The target is a glyoxalase-like protein from Alphaproteobacteria.

Target sequence: MSNAGQEPKGGAERHLGHIALHYRVPEEGPLAARLLMLVGFQVVQDFPMPDGTRFYQLALDGAEAAAGQGIVYLSALPAPDRALMAAVHAALRVGEVDEHPAVAGFRAAQASDPEYGFHVGIVARSLDWVERTMLAARELAANDPAFKGRLNLLANRSRRGTAAVDERLDTSPVFGDTPRYTYGRHAVQAFIETDIFAAGPLGEKLVLELDYVFPGYPENMFTKTEI

Starting minibinder sequence: LSEKTKKESVKEKLSKEEIVKKIIELAEKLTGLKLDKDNKKMISLYVEIVEKKGKESLIFLVGLFRVDVELEIKDGVSTISVTVEDLSKN

This is the structural model for those sequences.
């Protein structure tokens, strides 16, 4: 029943609704989908394609996805794109003893800061969820043959100066021992860096980022940057 | 729980056309909604793939229902499983 009131309901005019991701190896659709499910997505469409690859639609919430929000479309990197990537790798001798020195420089930059490359952030409503998810990612990276060598895990904790936050994070199995900080306070970032998705022609890794914002503080890393 | 998720399975000798019709019937029964022409075309293509491969799965949406189909064709016998999850109840 429509409301007879004259006050307009609040809400954003536009929303960031979806992204499209490609898994780099044609056979790895199920692996890519499993990783997205780990970080909170649900598979809502899964089609076998005639070429043997799979197309997926994944959603954080099925009802919100019906409104076009919180969606990942996932498919295999197309054959022409794979051919271009192979050509670039051959020309630069990527992964070989005599690889082009710019490749080493690029890798060093990527290794120095997970935010340097392409990444997708999911903001969670609970810190416990971020912690459980990252512990599950550690288990997959260590013990699941399909994920071995495919995940690199990093964490940034809130900058110190708020006792309650500092105390909670000091005891965290994910954030307690990290030497890394966010560019601010009252939030944390966890990173899953992976080569399962295509993020560029040089074999760039994609980063899945899981964030949590501590409630009740007027400022956090999204509202006030600290360097 | 069981009200959020419904499932039916059949194991019968069916022609290609009968497999497609059965999947549509089960999906419509379990969702309570009519499948549109695009859903039906997608199911037809899926069945053709299973005829070549022997076994495959398919997940698609009908309204807010997630429909998960498993089909295996072995020795002329089709095993069809359709599971429907009501995403409005998350």
């Amino acid at each position: 029943m429509s409301n007879a009131g004259q006050e307009p309901k609040g809400g954003a005019e536009r929303h960031l609704g979806h992204i499209a991701l490609h898994y780099r190896v044609p056979e790895e659709g199920p692996l890519a989908a499993r990783l997205l499910m780990l970080v909170g997505f649900q598979v809502v469409q899964d089609f076998p394609m005639p070429d043997g690859t799979r197309f997926y639609q994944l959603a954080l919430d099925g009802a919100e996805a019906a409104a076009g929000q919180g969606i990942v479309y996932l498919s295999a990197l197309p054959a022409p794109d794979r051919a271009l990537m192979a050509a670039v790798h051959a020309a630069l001798r990527v992964g070989e003893v005599d690889e082009h020195p710019a490749v080493a420089g690029f890798r060093a930059a990527q290794a120095s800061d997970p935010e340097y490359g392409f990444h997708v952030g999911i903001v969670a409503r609970s810190l416990d969820w971020v912690e459980r998810t990252m512990l599950a990612a550690r288990e997959l990276a260590a013990n699941d043959p399909a994920f071995k060598g495919r995940l690199n895990l990093l964490a940034n904790r809130s900058r110190r100066g708020t006792a309650a936050v500092d105390e909670r994070l000091d005891t965290s199995p994910v954030f307690g021992d990290t030497p890394r900080y966010t560019y601010g306070r009252h939030a944390v970032q966890a990173f899953i860096e992976t080569d399962i998705f295509a993020a560029g022609p040089l074999g760039e890794k994609l980063v899945l980022e899981l964030d949590y914002v501590f409630p009740g503080y007027p400022e956090n890393m999204f509202t006030k940057t600290e360097i | 729980l069981s009200e959020k998720t419904k499932k039916e399975s059949v194991k019968e000798k069916l022609s290609k056309e009968e497999i497609v019709k059965k999947i549509i019937e089960l999906a419509e029964k379990l969702t309570g909604l009519k499948l549109d022409k695009d859903n039906k075309k997608m199911i037809s293509l899926y069945v053709e793939i299973v005829e070549k491969k022997g076994k495959e799965s398919l997940i698609f949406l009908v309204g807010l229902f997630r429909v998960d189909v498993e089909l295996e064709i072995k020795d002329g016998v089709s095993t069809i499983s359709v599971t429907v999850e009501d995403l409005s109840k998350n």

All structures and binding outcomes here are computed predictions, not measurements.

Does tyrosine in place of the binder's Lys53, with glutamate in place of Leu58, sacrifice predicted binding strength?

Prediction: Yes, a great deal. In the starting design, Leu58 on the second strand rests against target Phe47, while Lys53 on the second helix only grazes target Gly52. The mutant cannot be placed reliably on the target. A charge beside an aromatic ring is a plausible cause, though the substitutions are not tested separately.

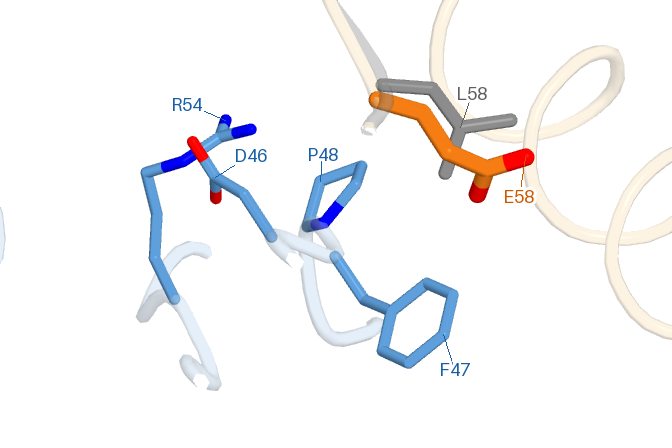
Glutamate in place of binder Leu58, with the old side chain gray, the new one orange, and target Asp46, Phe47, Pro48 and Arg54 blue. Here and below, any dashes link polar atoms that lie close in one sampled model; the text follows the consensus of the predictions, so the two can differ.

Is the mutant with tryptophan in place of Leu64 predicted to bind the target more strongly?

Prediction: No, it appears to bind more weakly. Leu64 sits in a binder loop that brushes target Gly62, Ala63 and Ala66. With tryptophan, no dependable bound arrangement emerges, perhaps because the large ring fits poorly against this target helix. The starting sequence remains the working design.

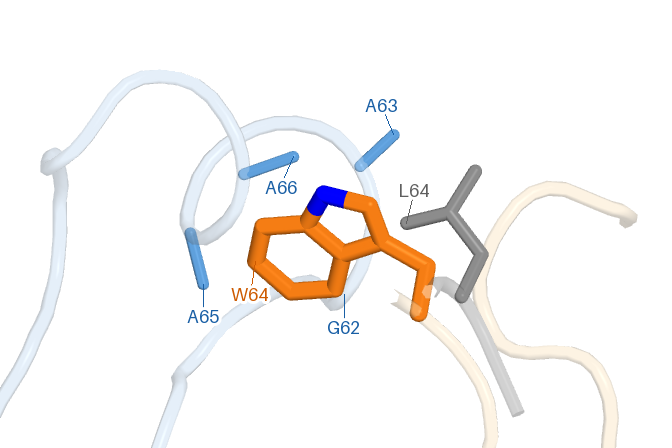
Tryptophan in place of binder Leu64, beside target Gly62, Ala63, Ala65 and Ala66.

Going by the predictions, would I regret ordering a binder with asparagine in place of Asp36 and phenylalanine in place of Tyr46?

Prediction: No, binding improves. Loop position 36 makes no lasting target contact either way, and both rings at position 46, on the second helix, lie against target Pro48. Dropping the hydroxyl may suit that nonpolar neighbor, but the contacts do not show which substitution helps. Both enter the working design.

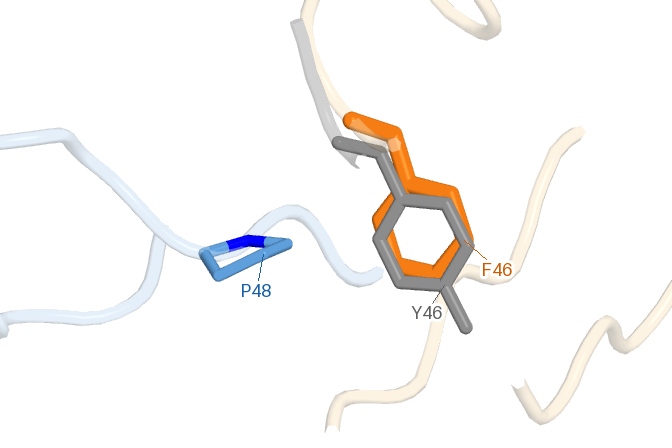
Phenylalanine in place of binder Tyr46, beside target Pro48.

Would lysine in place of its Asp68 be expected to make this a better or a worse binder?

Prediction: A much better binder. Neither residue at this third-strand position holds a contact with the target. Elsewhere, binder Ile49 gains packing against target Pro50, and binder Arg66 gains a hydrogen bond to target Gln42. The effect seems indirect: reversing the charge might free nearby Arg66 to face the target. Lys68 is carried forward.

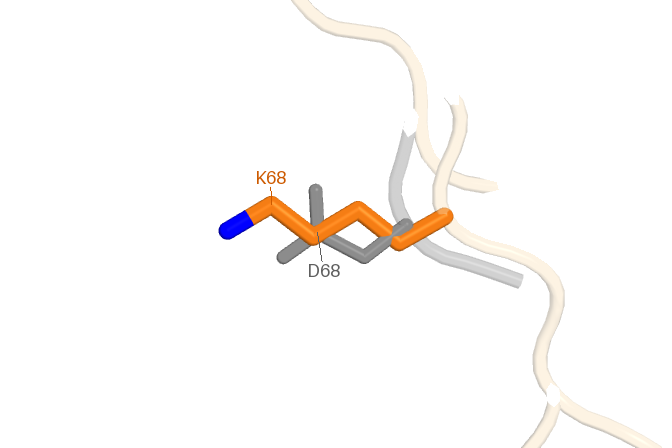
Lysine in place of binder Asp68, with no target residue near enough to draw.

Does glutamate in place of the binder's Lys52, with phenylalanine in place of Ser57, cost any modelled binding strength?

Prediction: No, strength improves. Position 52, on the second helix, has no persistent target contact before or after. On the second strand, position 57 keeps its backbone hydrogen bond to target Arg54, and the new ring packs against target Asp46 and Arg54, although binder Ile59 loses touch with target Val44. The added packing probably helps, but it is not isolated. Both substitutions join the working design.

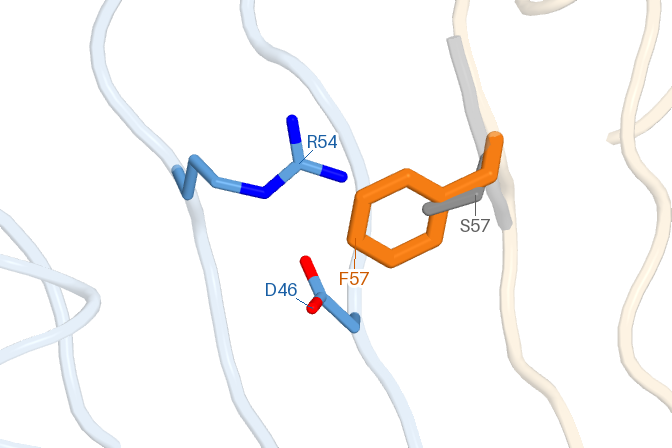
Phenylalanine in place of binder Ser57, beside target Asp46 and Arg54.

Is stronger binding predicted for the mutant with tyrosine in place of both Leu58 and Phe60?

Prediction: No, it appears to bind far more weakly. On the working design's second strand, Leu58 meets target Phe47, and Phe60 skims target Val44 and Gln45. The mutant finds no convincing position on the target. Extra bulk and hydroxyl groups may disturb how this strand sits, and neither substitution is kept.

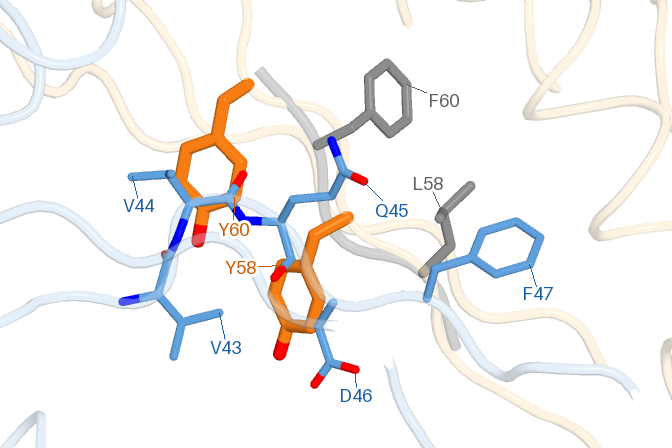
Tyrosines in place of binder Leu58 and Phe60, overlaid on the earlier design's pose beside target Val43 through Phe47.

Is glutamine in place of the binder's Leu45 something I'd regret ordering, as far as computed binding goes?

Prediction: Probably; binding gets much worse. Leu45, on the second helix, touches target Phe47 only lightly. Glutamine makes no stable target contact, and binder Ile49 loses its packing on target Phe47 and Pro50. This suggests that the leucine supports a hydrophobic cluster that a polar amide cannot maintain, so Leu45 stays.

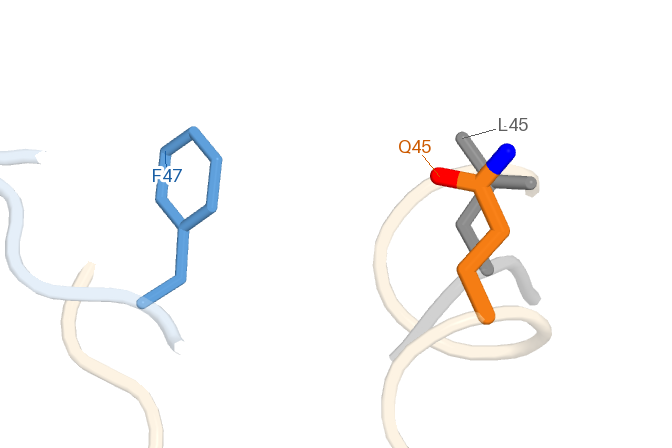
Glutamine in place of binder Leu45, beside target Phe47.

Could you assess whether phenylalanine in place of its Ile59 makes this a better or a worse predicted binder?

Prediction: A much worse binder. Both side chains on the second strand pack against target Gln45 and Asp46, and the backbone hydrogen bond with Asp46 survives. Binder Arg66 does lose its hydrogen bond to target Gln42, but the local contacts do not explain so large a drop. Isoleucine, whose branched shape generally suits strands, is retained.

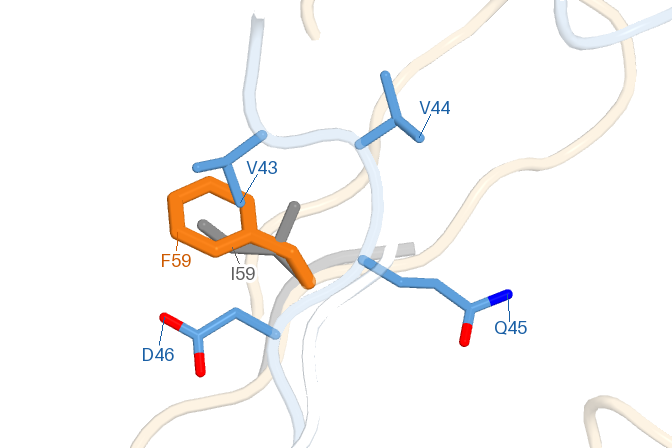
Phenylalanine in place of binder Ile59, beside target Val43 through Asp46.

Does glutamine in place of the binder's Lys53, with tyrosine in place of Phe60, sacrifice expected binding strength?

Prediction: Yes, the loss is large. Helix position 53 gives up its faint contacts with target Met49 and Gly52, while Tyr60 grazes target Val44 and Gln45 just as phenylalanine does. Binder Ile49 also comes away from target Phe47. Tyr60 now features in two much poorer mutants, which casts suspicion on its hydroxyl without proving the case. The working design is unchanged.

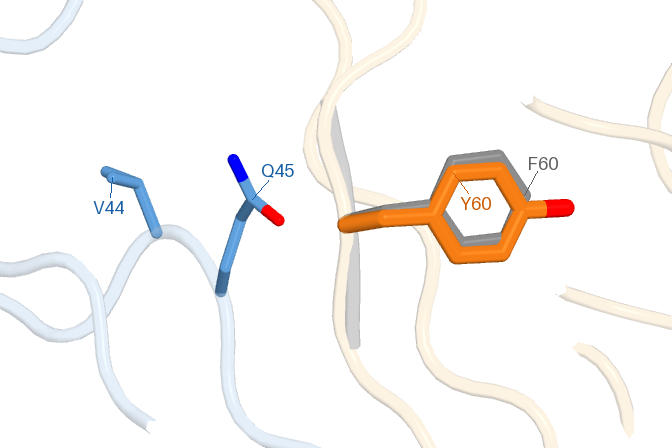
Tyrosine in place of binder Phe60, beside target Val44 and Gln45.

Is the mutant with aspartate in place of Glu56 and threonine in place of Phe57 predicted to bind more tightly?

Prediction: No, it appears far weaker. These second-strand positions keep their salt bridge and backbone hydrogen bond to target Arg54. However, the shorter aspartate no longer packs on target Pro48, and threonine lacks the ring's packing on target Asp46 and Arg54. Binder Ile49 also loses target Phe47 and Pro50. New contacts from binder Leu45, Leu61 and Arg66 apparently cannot compensate, and the pair is dropped.

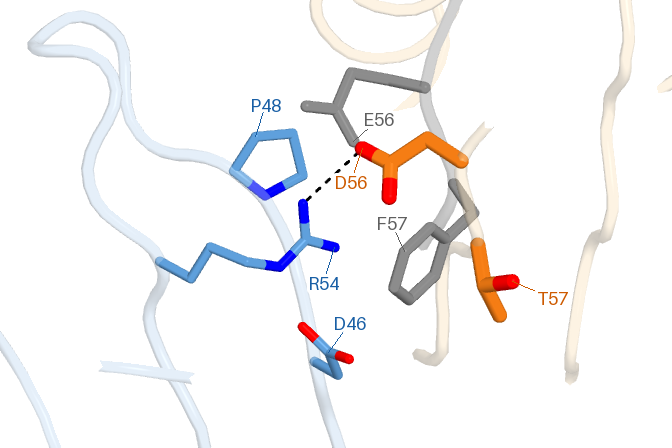
Aspartate in place of binder Glu56 and threonine in place of Phe57, beside target Asp46, Pro48 and Arg54.

Should I expect to regret ordering a binder with alanine in place of Val10 and tryptophan in place of Phe60?

Prediction: Probably; binding falls sharply. Val10, on the first strand, has no regular target contact, and Phe60 only brushes target Val44 and Gln45, yet the mutant has no trustworthy docked structure. Shrinking one side chain and enlarging the other may upset the binder's own packing. Neither is adopted.

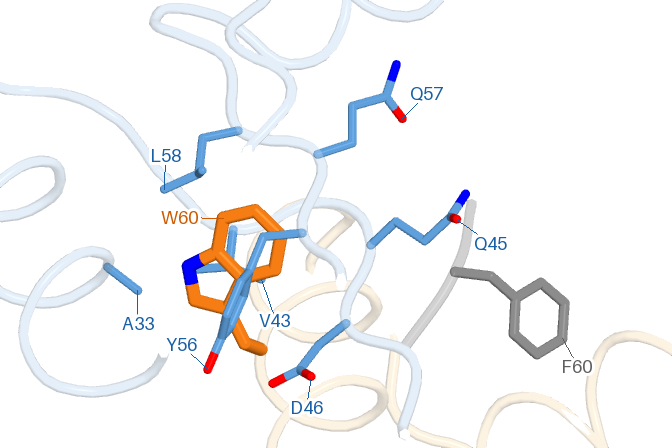
Tryptophan in place of binder Phe60, overlaid on the earlier design's pose with target residues including Val43, Gln45 and Asp46.

Does serine in place of its Glu56 turn this into a better or a worse binder, as modelled?

Prediction: A worse binder. Serine still touches target Pro48, but the salt bridge to target Arg54 becomes a hydrogen bond. Either the lost charge or the shorter reach could be responsible. Glu56 stays.

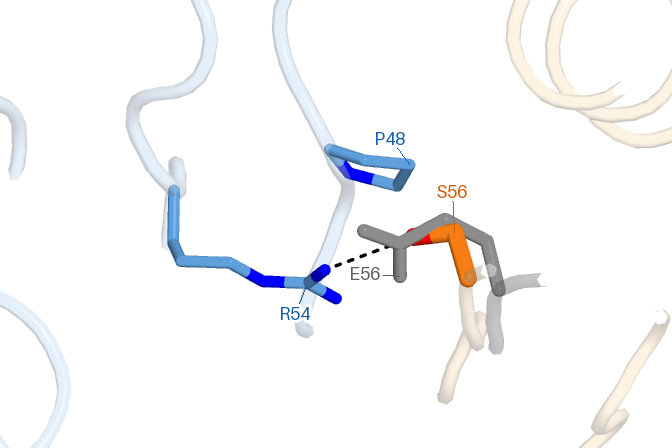
Serine in place of binder Glu56, beside target Pro48 and Arg54.

Does glutamine in place of the binder's Glu56 give up any predicted binding strength?

Prediction: Yes, strength is lost. Glutamine is about the size of glutamate and still packs on target Pro48, but it too offers target Arg54 only a hydrogen bond. Taken with serine, this points to the value of the negative charge, which the working design keeps.

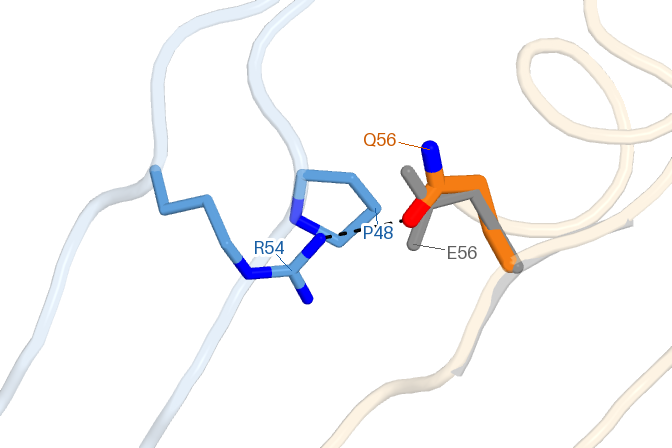
Glutamine in place of binder Glu56, beside target Pro48 and Arg54.

Is the mutant with alanine in place of Leu61 and methionine in place of Arg66 predicted to bind more strongly?

Prediction: No, it appears weaker. On the second strand, position 61 trades packing on target Val44 for a backbone hydrogen bond with it. On the third, Met66 packs on that valine but lacks arginine's hydrogen bonds to target Gln42 and the Val43 backbone. Binder Ile59 also loses contact with target Gln45. The new contacts seem worth less than the old, and both substitutions are set aside.

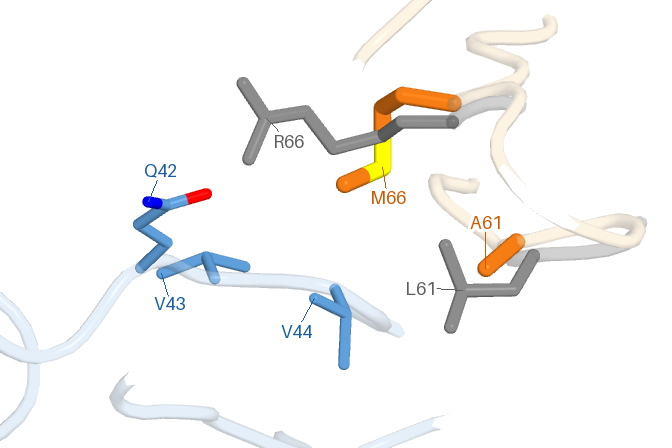
Alanine in place of binder Leu61 and methionine in place of Arg66, beside target Gln42, Val43 and Val44.

Would you expect a better or a worse binder with alanine in place of both its Ile49 and its Leu61?

Prediction: A far worse binder. Ile49 reaches from the second helix to target Phe47, Pro48 and Pro50, while Leu61 covers target Val44. With both cut back to methyl groups, the binder's placement becomes uncertain. The previous mutant also carries Ala61 and fares less badly, which hints that losing Ile49 matters greatly. Neither alanine is kept.

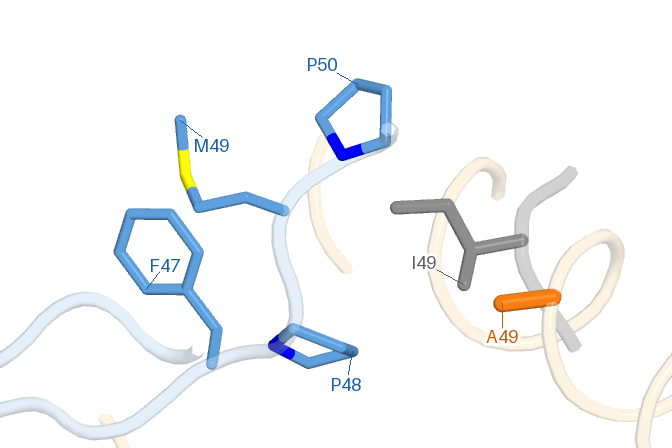
Alanine in place of binder Ile49, beside target Phe47 through Pro50.

The best design overall carries Asn36, Phe46, Glu52, Phe57 and Lys68. It has a confidently modelled interface and is predicted to bind far better than the starting design.

Final sequence: LSEKTKKESVKEKLSKEEIVKKIIELAEKLTGLKLNKDNKKMISLFVEIVEEKGKEFLIFLVGLFRVKVELEIKDGVSTISVTVEDLSKN

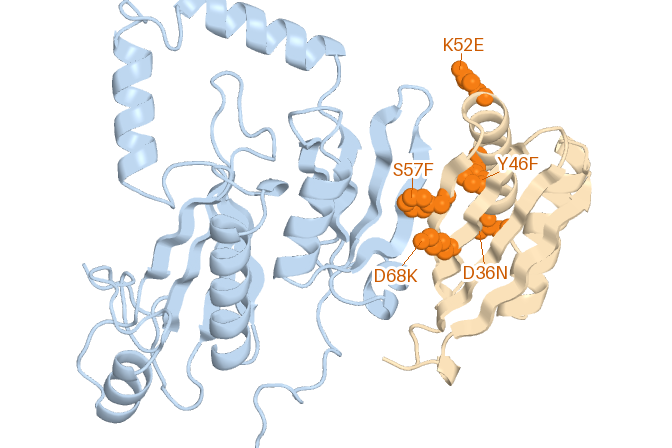
The whole final complex, with the target pale blue, the binder pale orange, and side chains that differ from the start as orange spheres.

For this target, the predictions favor a binder that lays a strand and a helix along target Gln42 through Pro50. Target Phe47, Pro48 and Pro50 are best met by nonpolar side chains, here binder Met42, Phe46, Ile49 and Leu58, with Leu45 in support. Along the binder's strand, they favor isoleucine at 59, paired through its backbone with target Asp46, and leucine at 61 against target Val44. Target Arg54 is best served by a negatively charged glutamate at binder position 56 and an aromatic ring at 57. Binder Arg66 supplies hydrogen bonds to target Gln42 and Val43, and lysine is strongly preferred to aspartate at nearby position 68.

The predictions argue against a polar residue at binder position 45, a neutral one at 56, and large rings at 59 or 64. On the less direct evidence of paired substitutions, they also discourage glutamate or tyrosine at 58, enlarging Phe60, replacing Arg66, and shrinking Ile49, Phe57 or Leu61.